User: The site I want a nanobody to cover on this protein is awkward: a greasy surface of aromatic and aliphatic side chains, with acidic residues close by and stretches of backbone that still want hydrogen-bond partners. The target is a DUF3846 domain-containing protein from Brevibacillus.
Target sequence: MIVVVKEPNKAAEIREIEGGLSPLQQIVDGRIEVVELINGFDLVCNEEFLFLDLEPNIVVNGELFFGTVFITKADDTGNFVSLSDSEVRLATMILNRMAVQLV
Starting nanobody: QVQLVESGGGLVRTGGSLRLSCAASGSVSSLDLIKWYRQAPGLQREWIATIVSDDTIYYASSVEGRFTGSRENEETVYLYLNNLEPEDTAVYYCEVFVLETQSVYWGQGTQVTVSS

This is the structural model for those sequences.
């Protein structure tokens, strides 16, 4: 499935991944936590990002997230699905705009 | 022009206590997320505590029960170091997120030295 990944200090990029939990956990390097965004997007992050030595990455809804994250969507049954071409473009813009400033 | 300053370090005997502070100068309304780290010479940086809100503080197992974080006000947080041991000797840093500037800041660190 097609997702958009944002690593700390790097621009967001499209990535094709296999379905299932294990590929999702590999992207974030740990157990996943899901945060709902606007436009039906889901943000996936490491559920323990507050307790690890991970780099600051993005700010969403006033909260700082650490480590690699990605945007996906869920279907009506709660399964994650590929982003469309237009959704990829929007998700890329959103992630890059949300990048935290390191001072 | 936000500047972040750690202070309160020093030399203390085993079993002693110190209070570290992490304070912002300049024009900020609040410190929105604070992480404390420490680094001893030749070792990797170690996460020790995260202060998310007045009600939520997380600690590394190596310091839980001995170290206590608290928020003094919108611009200052403390880390109380109790029952110190020589292995707690390190430079202590705070990493602070400020929502107002959407930025993360680090201080220069404060040295803690625990003698036997």
């Amino acid at each position: 499935m097609i997702v958009v990944v944002k690593e700390p200090n790097k621009a967001a990029e499209i990535r094709e991944i296999e379905g299932g939990l294990s590929p999702l956990q590999q992207i974030v390097d740990g157990r996943i936590e899901v945060v709902e965004l606007i436009n039906g997007f889901d943000l996936v992050c490491n559920e323990e990002f507050l307790f690890l030595d991970l780099e600051p990455n993005i700010v969403v809804n006033g909260e700082l997230f650490f480590g690699t994250v990605f945007i996906t969507k869920a279907d009506d049954t709660g399964n994650f699905v590929s982003l469309s071409d237009s959704e990829v473009r929007l998700a890329t813009m959103i992630l890059n705009r949300m990048a935290v400033q390191l001072v | 022009q936000v500047q972040l300053v750690e202070s309160g370090g020093g030399l203390v005997r085993t079993g002693g206590s110190l209070r570290l502070s992490c304070a912002a100068s300049g024009s900020v309304s609040s410190l929105d997320l604070i992480k404390w780290y420490r680094q001893a010479p030749g070792l990797q940086r170690e996460w020790i505590a995260t202060i998310v809100s007045d009600d939520t503080i997380y600690y590394a197992s190596s310091v839980e029960g001995r170290f206590t974080g608290s928020r003094e006000n919108e611009e200052t947080v403390y880390l109380y170091l109790n029952n110190l041991e020589p292995e707690d000797t390190a430079v202590y840093y705070c990493e602070v997120f400020v929502l107002e500037t959407q930025s993360v800041y680090w201080g220069q660190g404060t040295q803690v030295t625990v003698s036997s």
What holds the starting complex together?

Reply: In the model, CDR1 and CDR3 cover the greasy part: the binder's Leu33 rests on the target's Phe66, and Phe97 sits among Val59, Leu64 and Val100. The binder's Lys35 and Thr50 hydrogen-bond to target backbone, and Arg45 forms a salt bridge with the target's Asp53. Numbering simply runs along each chain. Every verdict here condenses what a structure prediction model makes of the interface; nothing was measured at a bench.

User: I'm deciding whether to order the Leu33 to Ile variant. Leu33, in CDR1, lies on the target's Phe66. Does it bind better or worse than the parent sequence?

Reply: Worse; binding is predicted to drop, so the parent sequence stays. The model can't place Ile33 reliably. Both side chains are greasy and similar in size, so the difference in branching is probably what matters.

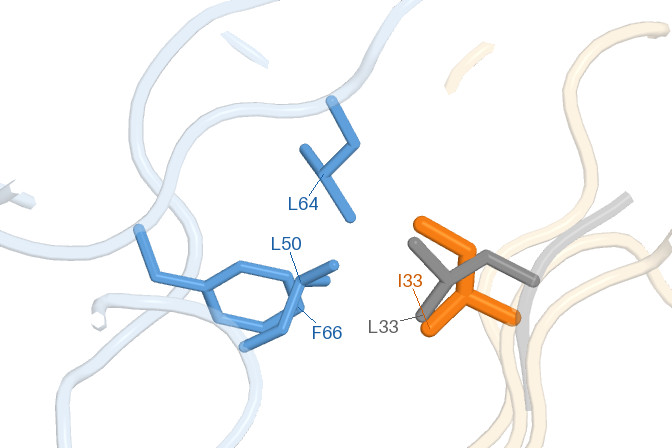
Leu33 to Ile, with the old side chain in gray, the new one in orange and the target's Leu50, Leu64 and Phe66 in blue. In every panel, a dashed line is a polar contact in that particular model; the text goes by what most predictions agree on, which may be fewer bonds.

User: Is binding lost with Phe97 to Glu? That CDR3 ring touches the target's Val59, Leu64 and Val100.

Reply: Yes, the predicted binding declines, and the parent sequence is unchanged. Glu97 gets no dependable position. The likely reason is that a negative charge is poorly served by such nonpolar neighbours.

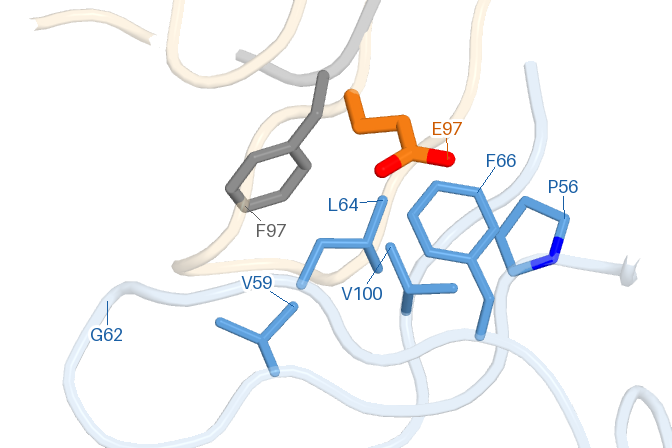
Phe97 to Glu, laid onto the earlier design's pose, near the target's Val59, Leu64 and Val100.

User: Next, three CDR3 mutations together: Glu95 to Leu, Phe97 to Trp and Thr101 to Val. Glu95 makes only marginal contact with the target's Pro56 and Phe66, Thr101 only grazes its Gln101, and Phe97 sits as before. What is the binding consequence?

Reply: Enhanced binding, by prediction; this variant becomes the parent sequence. Leu95 now rests on Pro56 and Phe66. Trp97 keeps Val59 and Leu64, and its side chain hydrogen-bonds to the backbone of Gly62. Val101 has no steady contact. Elsewhere, Arg45 adds a salt bridge with the target's Glu55, while the binder's Gln102 loses its backbone pairing with the target's Gln101. Swapping a charge for grease beside Phe66 plausibly helps, but the three mutations can't be separated.

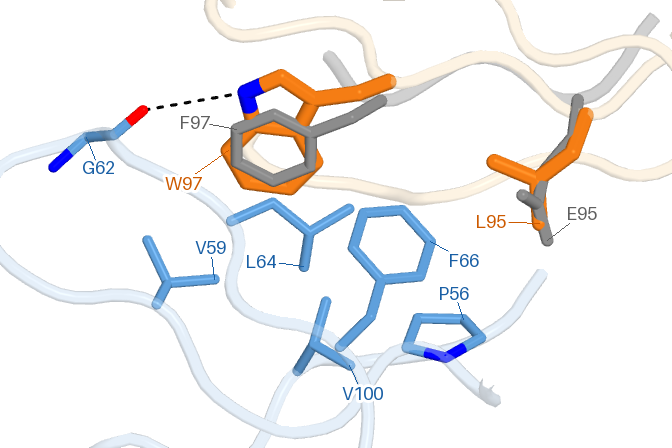
Glu95 to Leu and Phe97 to Trp, beside the target's Pro56, Val59, Gly62, Leu64, Phe66 and Val100.

User: Would Tyr105 to Ile bind better or worse? Tyr105, late in CDR3, leans on the target's Val103.

Reply: Much worse, according to the prediction, so the parent sequence stands. Ile105 has no trustworthy placement. Ile is greasy enough for a valine neighbour, so the missing aromatic ring or hydroxyl may be what costs binding.

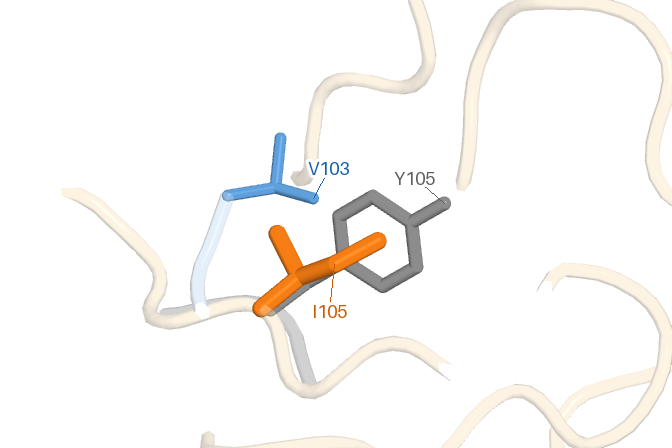
Tyr105 to Ile, next to the target's Val103.

User: Is binding lost with Trp97 to Tyr? Trp97 touches the target's Val59 and Leu64 and hydrogen-bonds to the backbone of Gly62.

Reply: No, it's expected to improve, and Tyr97 enters the parent sequence. Tyr97 keeps all of those interactions and also lies against Gly62, while the binder's Gln102 gains contact with Val59. A smaller ring may simply fit better here.

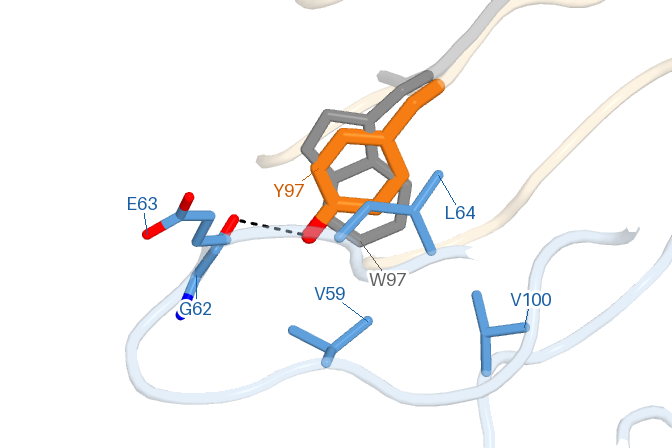
Trp97 to Tyr, near the target's Val59, Gly62, Leu64 and Val100.

User: Now Tyr97 to Phe, which removes the hydroxyl. Tyr97 contacts Val59, Gly62 and Leu64 and hydrogen-bonds to Gly62's backbone. How does binding change?

Reply: Binding is predicted to be enhanced, and Phe97 is carried forward. The Gly62 hydrogen bond goes, but Phe97 touches Val59, Leu64 and Val100. The binder's Gln102 now hydrogen-bonds to the backbone of Ala99 and regains its backbone pairing with the target's Gln101, though Arg45 loses Glu55. A purely nonpolar ring probably suits these neighbours. The parent sequence now differs from the start only by Leu95 and Val101.

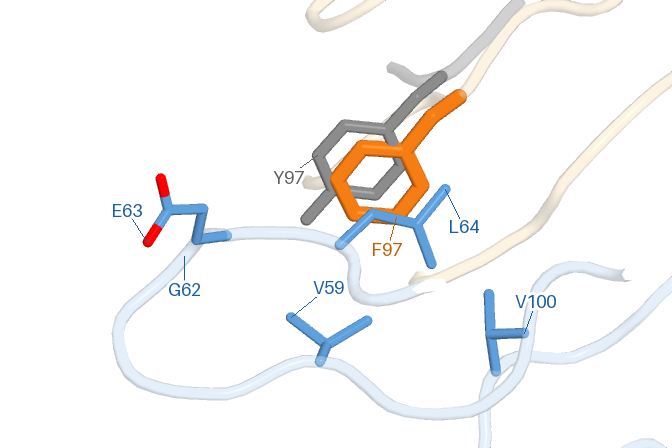
Tyr97 to Phe, near the target's Val59, Gly62, Leu64 and Val100.

User: Should I order Tyr58 to Leu? Tyr58, in CDR2, sits on the target's Phe51. Better or worse?

Reply: Far worse in the prediction; the parent sequence is kept. Leu58 still touches Phe51 and even adds Leu50, so contact alone doesn't explain the fall. Loss of the aromatic ring or its hydroxyl is a reasonable suspect.

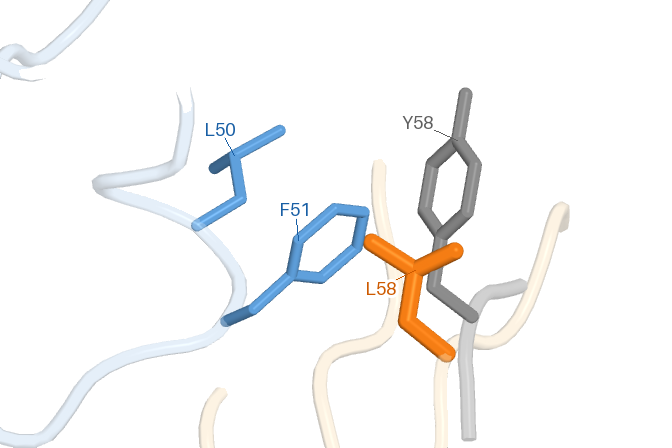
Tyr58 to Leu, against the target's Leu50 and Phe51.

User: Is binding lost with Asp54 to Gly, Leu95 to Glu and Val101 to Ser together? Asp54, in CDR2, has no steady contact; in CDR3, Leu95 rests on Phe66 and Val101 only skims the target's Gln101.

Reply: Yes, a large loss is predicted, and the parent sequence remains. None of the three new residues is placed with confidence. Returning a charge to the greasy spot by Phe66 could well hurt, but this variant can't assign the blame.

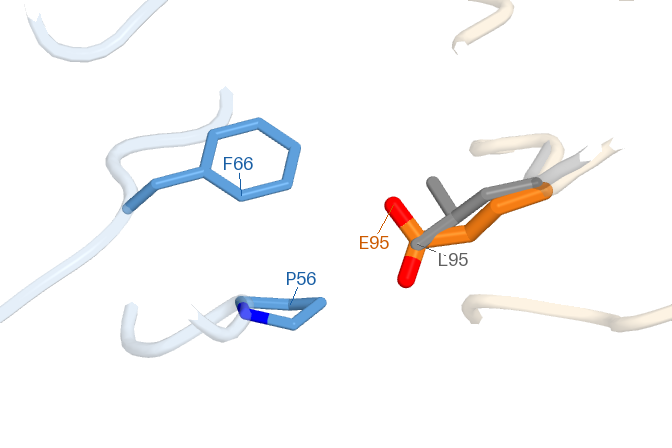
Leu95 to Glu, beside the target's Pro56 and Phe66.

User: What does Val98 to Ile do? Val98 is in CDR3 but has no steady contact with the target.

Reply: Binding is predicted to be essentially unaltered, and the parent sequence is retained. Ile98 makes no steady contact either, which fits a small greasy-for-greasy swap away from the interface.

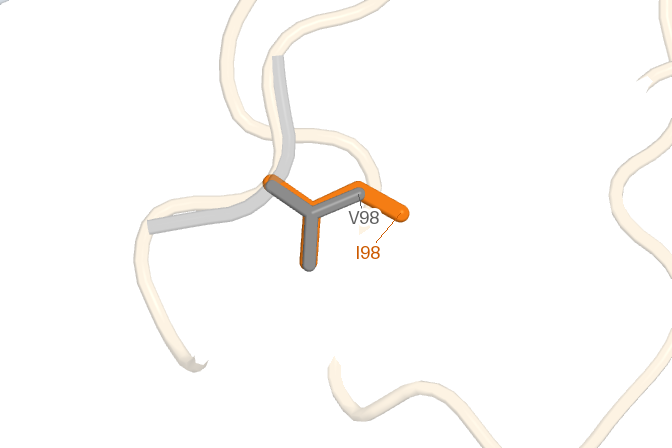
Val98 to Ile, with no target residue close enough to be drawn.

User: Back to CDR1: Leu33 to Tyr. Leu33 still covers Phe66. Better or worse?

Reply: Much worse, by prediction; Leu33 stays. Tyr33 has no settled position. It is bulkier and carries a polar hydroxyl, either of which may be unwelcome. With the Ile result, this suggests a spot with little tolerance.

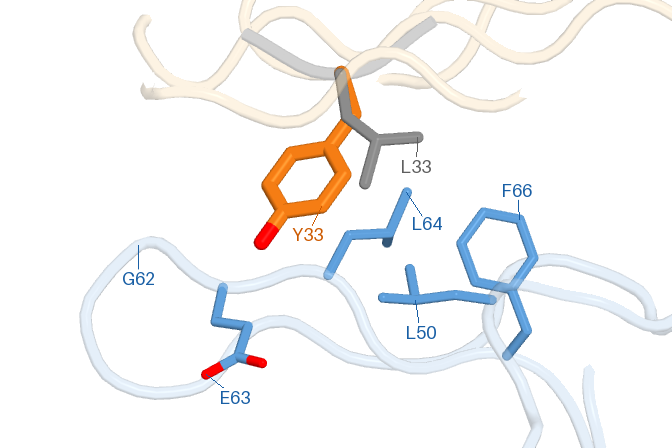
Leu33 to Tyr, near the target's Leu50, Gly62, Leu64 and Phe66.

User: Is binding lost with Phe97 to Asp? The ring still touches Val59, Leu64 and Val100.

Reply: Yes, and the predicted decline is large, so Phe97 stays. Asp97 can't be placed reliably. As with Glu, a charge among nonpolar side chains is the probable problem.

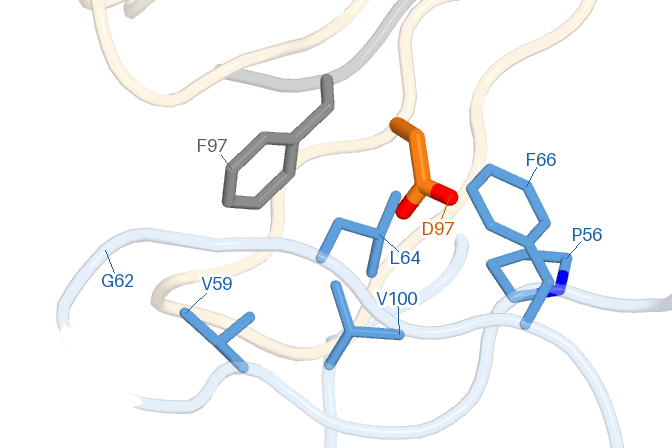
Phe97 to Asp, laid onto the earlier design's pose, near the target's Val59, Leu64 and Val100.

User: Then Phe97 to Leu, which stays greasy at that same spot. What happens to binding?

Reply: Strongly reduced binding is predicted, and the parent sequence holds. Leu97 keeps Val59 and Leu64 but loses Val100. Leu99 gains Val59, and the binder's Gln102 hydrogen-bonds to the backbone of the target's Arg97, yet neither appears to compensate. Greasiness alone seems insufficient; the ring likely matters.

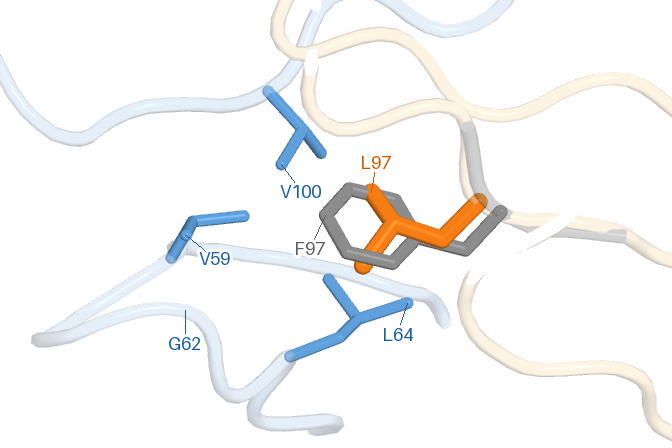
Phe97 to Leu, near the target's Val59, Gly62, Leu64 and Val100.

User: Another triple: Leu33 to Met, Leu99 to Asn and Tyr105 to Gln. They touch Phe66, Gly62 and Val103 respectively. Better or worse?

Reply: Far worse, the model expects, and the parent sequence is unchanged. No new side chain has a dependable position. Two of the mutations put polar groups where greasy or aromatic ones sat, a plausible cost, but the shares can't be divided.

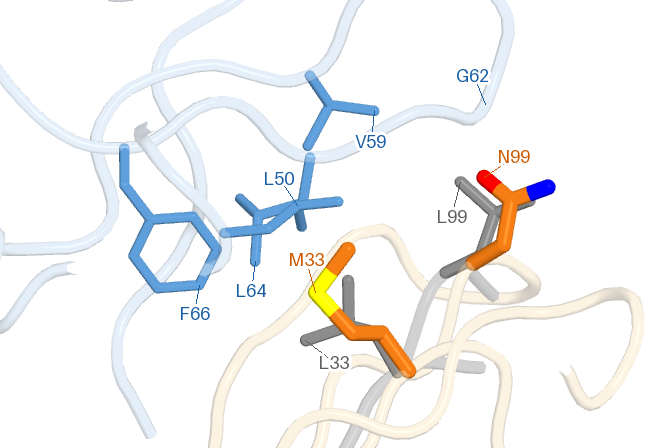
Leu33 to Met and Leu99 to Asn, near the target's Leu50, Val59, Gly62, Leu64 and Phe66.

User: Is binding lost with Gln102 to Asn? In CDR3, Gln102 touches Val59 and Val100, its side chain hydrogen-bonds to the backbone of Met98 and Ala99, and its backbone pairs with the target's Gln101.

Reply: No, a gain is predicted, and Asn102 joins the parent sequence. Asn102 keeps the Ala99 hydrogen bond, the Val100 contact and the backbone pairing, but gives up Met98 and Val59. Fewer contacts don't explain a gain; perhaps the shorter amide fits more comfortably.

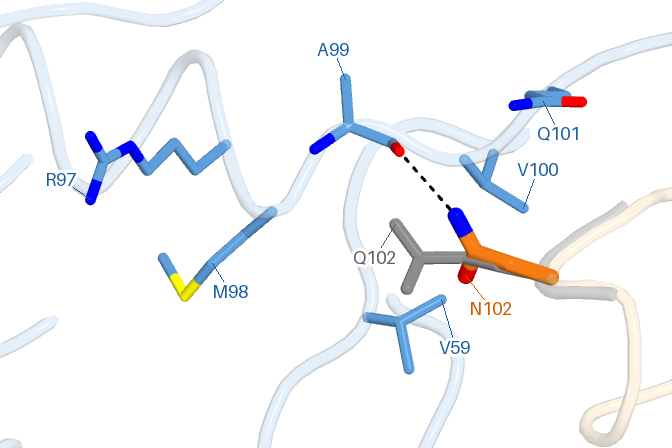
Gln102 to Asn, near the target's Val59, Met98, Ala99, Val100 and Gln101.

User: Consider Thr50 to Tyr, Leu99 to Pro and Asn102 to Ser together. Thr50, in CDR2, touches Leu50 and hydrogen-bonds to its backbone; Leu99 sits on Gly62; Asn102 is as you just described. What is the consequence?

Reply: Greatly reduced binding, by prediction; the parent sequence stays. Tyr50 reaches Leu50 and Phe51 without the hydrogen bond, Pro99 has no steady contact, and Ser102 keeps only its backbone pairing. Trp47 gains hydrogen bonds, but Arg45 loses its salt bridge with Asp53 and Lys35 one of its backbone hydrogen bonds. Lost polar contacts may contribute, though no single mutation can be blamed.

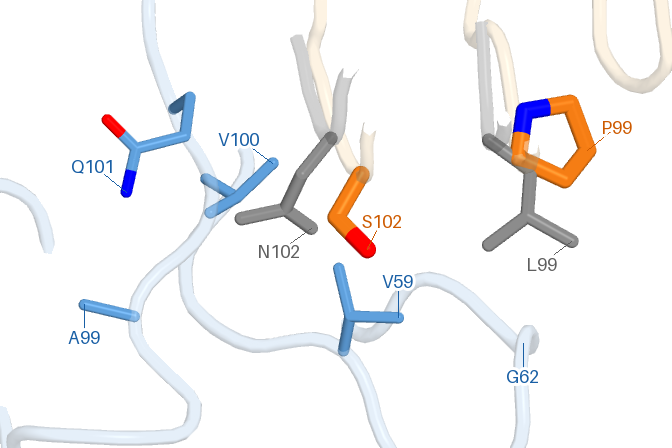
Leu99 to Pro and Asn102 to Ser, near the target's Val59, Gly62, Ala99, Val100 and Gln101.

User: And Thr50 to Val, Leu95 to Glu and Tyr105 to Phe? Thr50 bonds to Leu50's backbone, Leu95 covers Phe66 and Tyr105 leans on Val103. Better or worse?

Reply: Far worse, as predicted, so the parent sequence stands. None of the new residues is placed confidently. Val50 can't make Thr50's side-chain hydrogen bond, and Glu95 again brings charge to a greasy spot; either could matter, and the variant doesn't separate them.

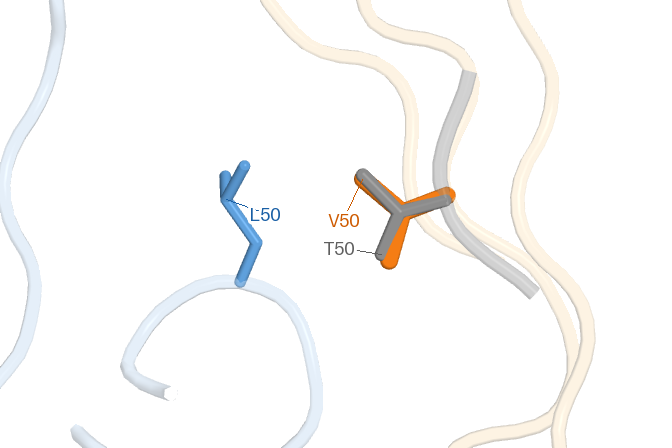
Thr50 to Val, laid onto the earlier design's pose, beside the target's Leu50.

User: So which sequence comes out on top?

Reply: The parent sequence with Leu95, Val101 and Asn102, which is predicted to bind far better than the start.
Final nanobody: QVQLVESGGGLVRTGGSLRLSCAASGSVSSLDLIKWYRQAPGLQREWIATIVSDDTIYYASSVEGRFTGSRENEETVYLYLNNLEPEDTAVYYCLVFVLEVNSVYWGQGTQVTVSS

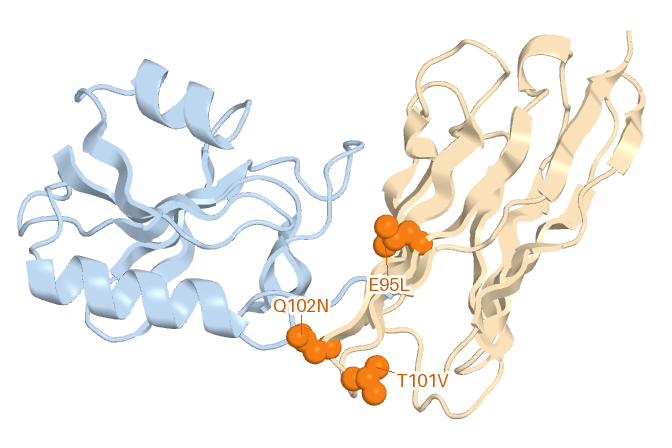
The whole final complex, with the target in pale blue, the binder in pale orange, and the side chains that differ from the start as orange spheres.

User: What does this target want from a binder?

Reply: The predictions favor a greasy, well-shaped centre framed by polar contacts. Position 97 is the clearest case: it wants Phe, since Tyr and Trp rank lower, and Leu, Asp and Glu all lose binding. Keep Leu at 33, where even Ile costs binding. Leu at 95 looks favorable beside Phe66, and Glu there is best avoided, although it was only ever changed alongside other residues.

Keep Tyr at 58 and 105, where an aliphatic replacement alone is predicted to be very costly. At 102, Asn beats Gln; Ser appears only in a losing combination. Thr50 and Leu99 are sensible to keep, but their replacements were never tested alone. Lys35 and Arg45 look useful for the target's backbone and Asp53, though neither was mutated. Position 98 tolerates Ile, and the value of Val101 remains unresolved. Above all, avoid placing charge against the target's Val59, Leu64 and Val100, and don't assume that keeping a contact keeps the binding.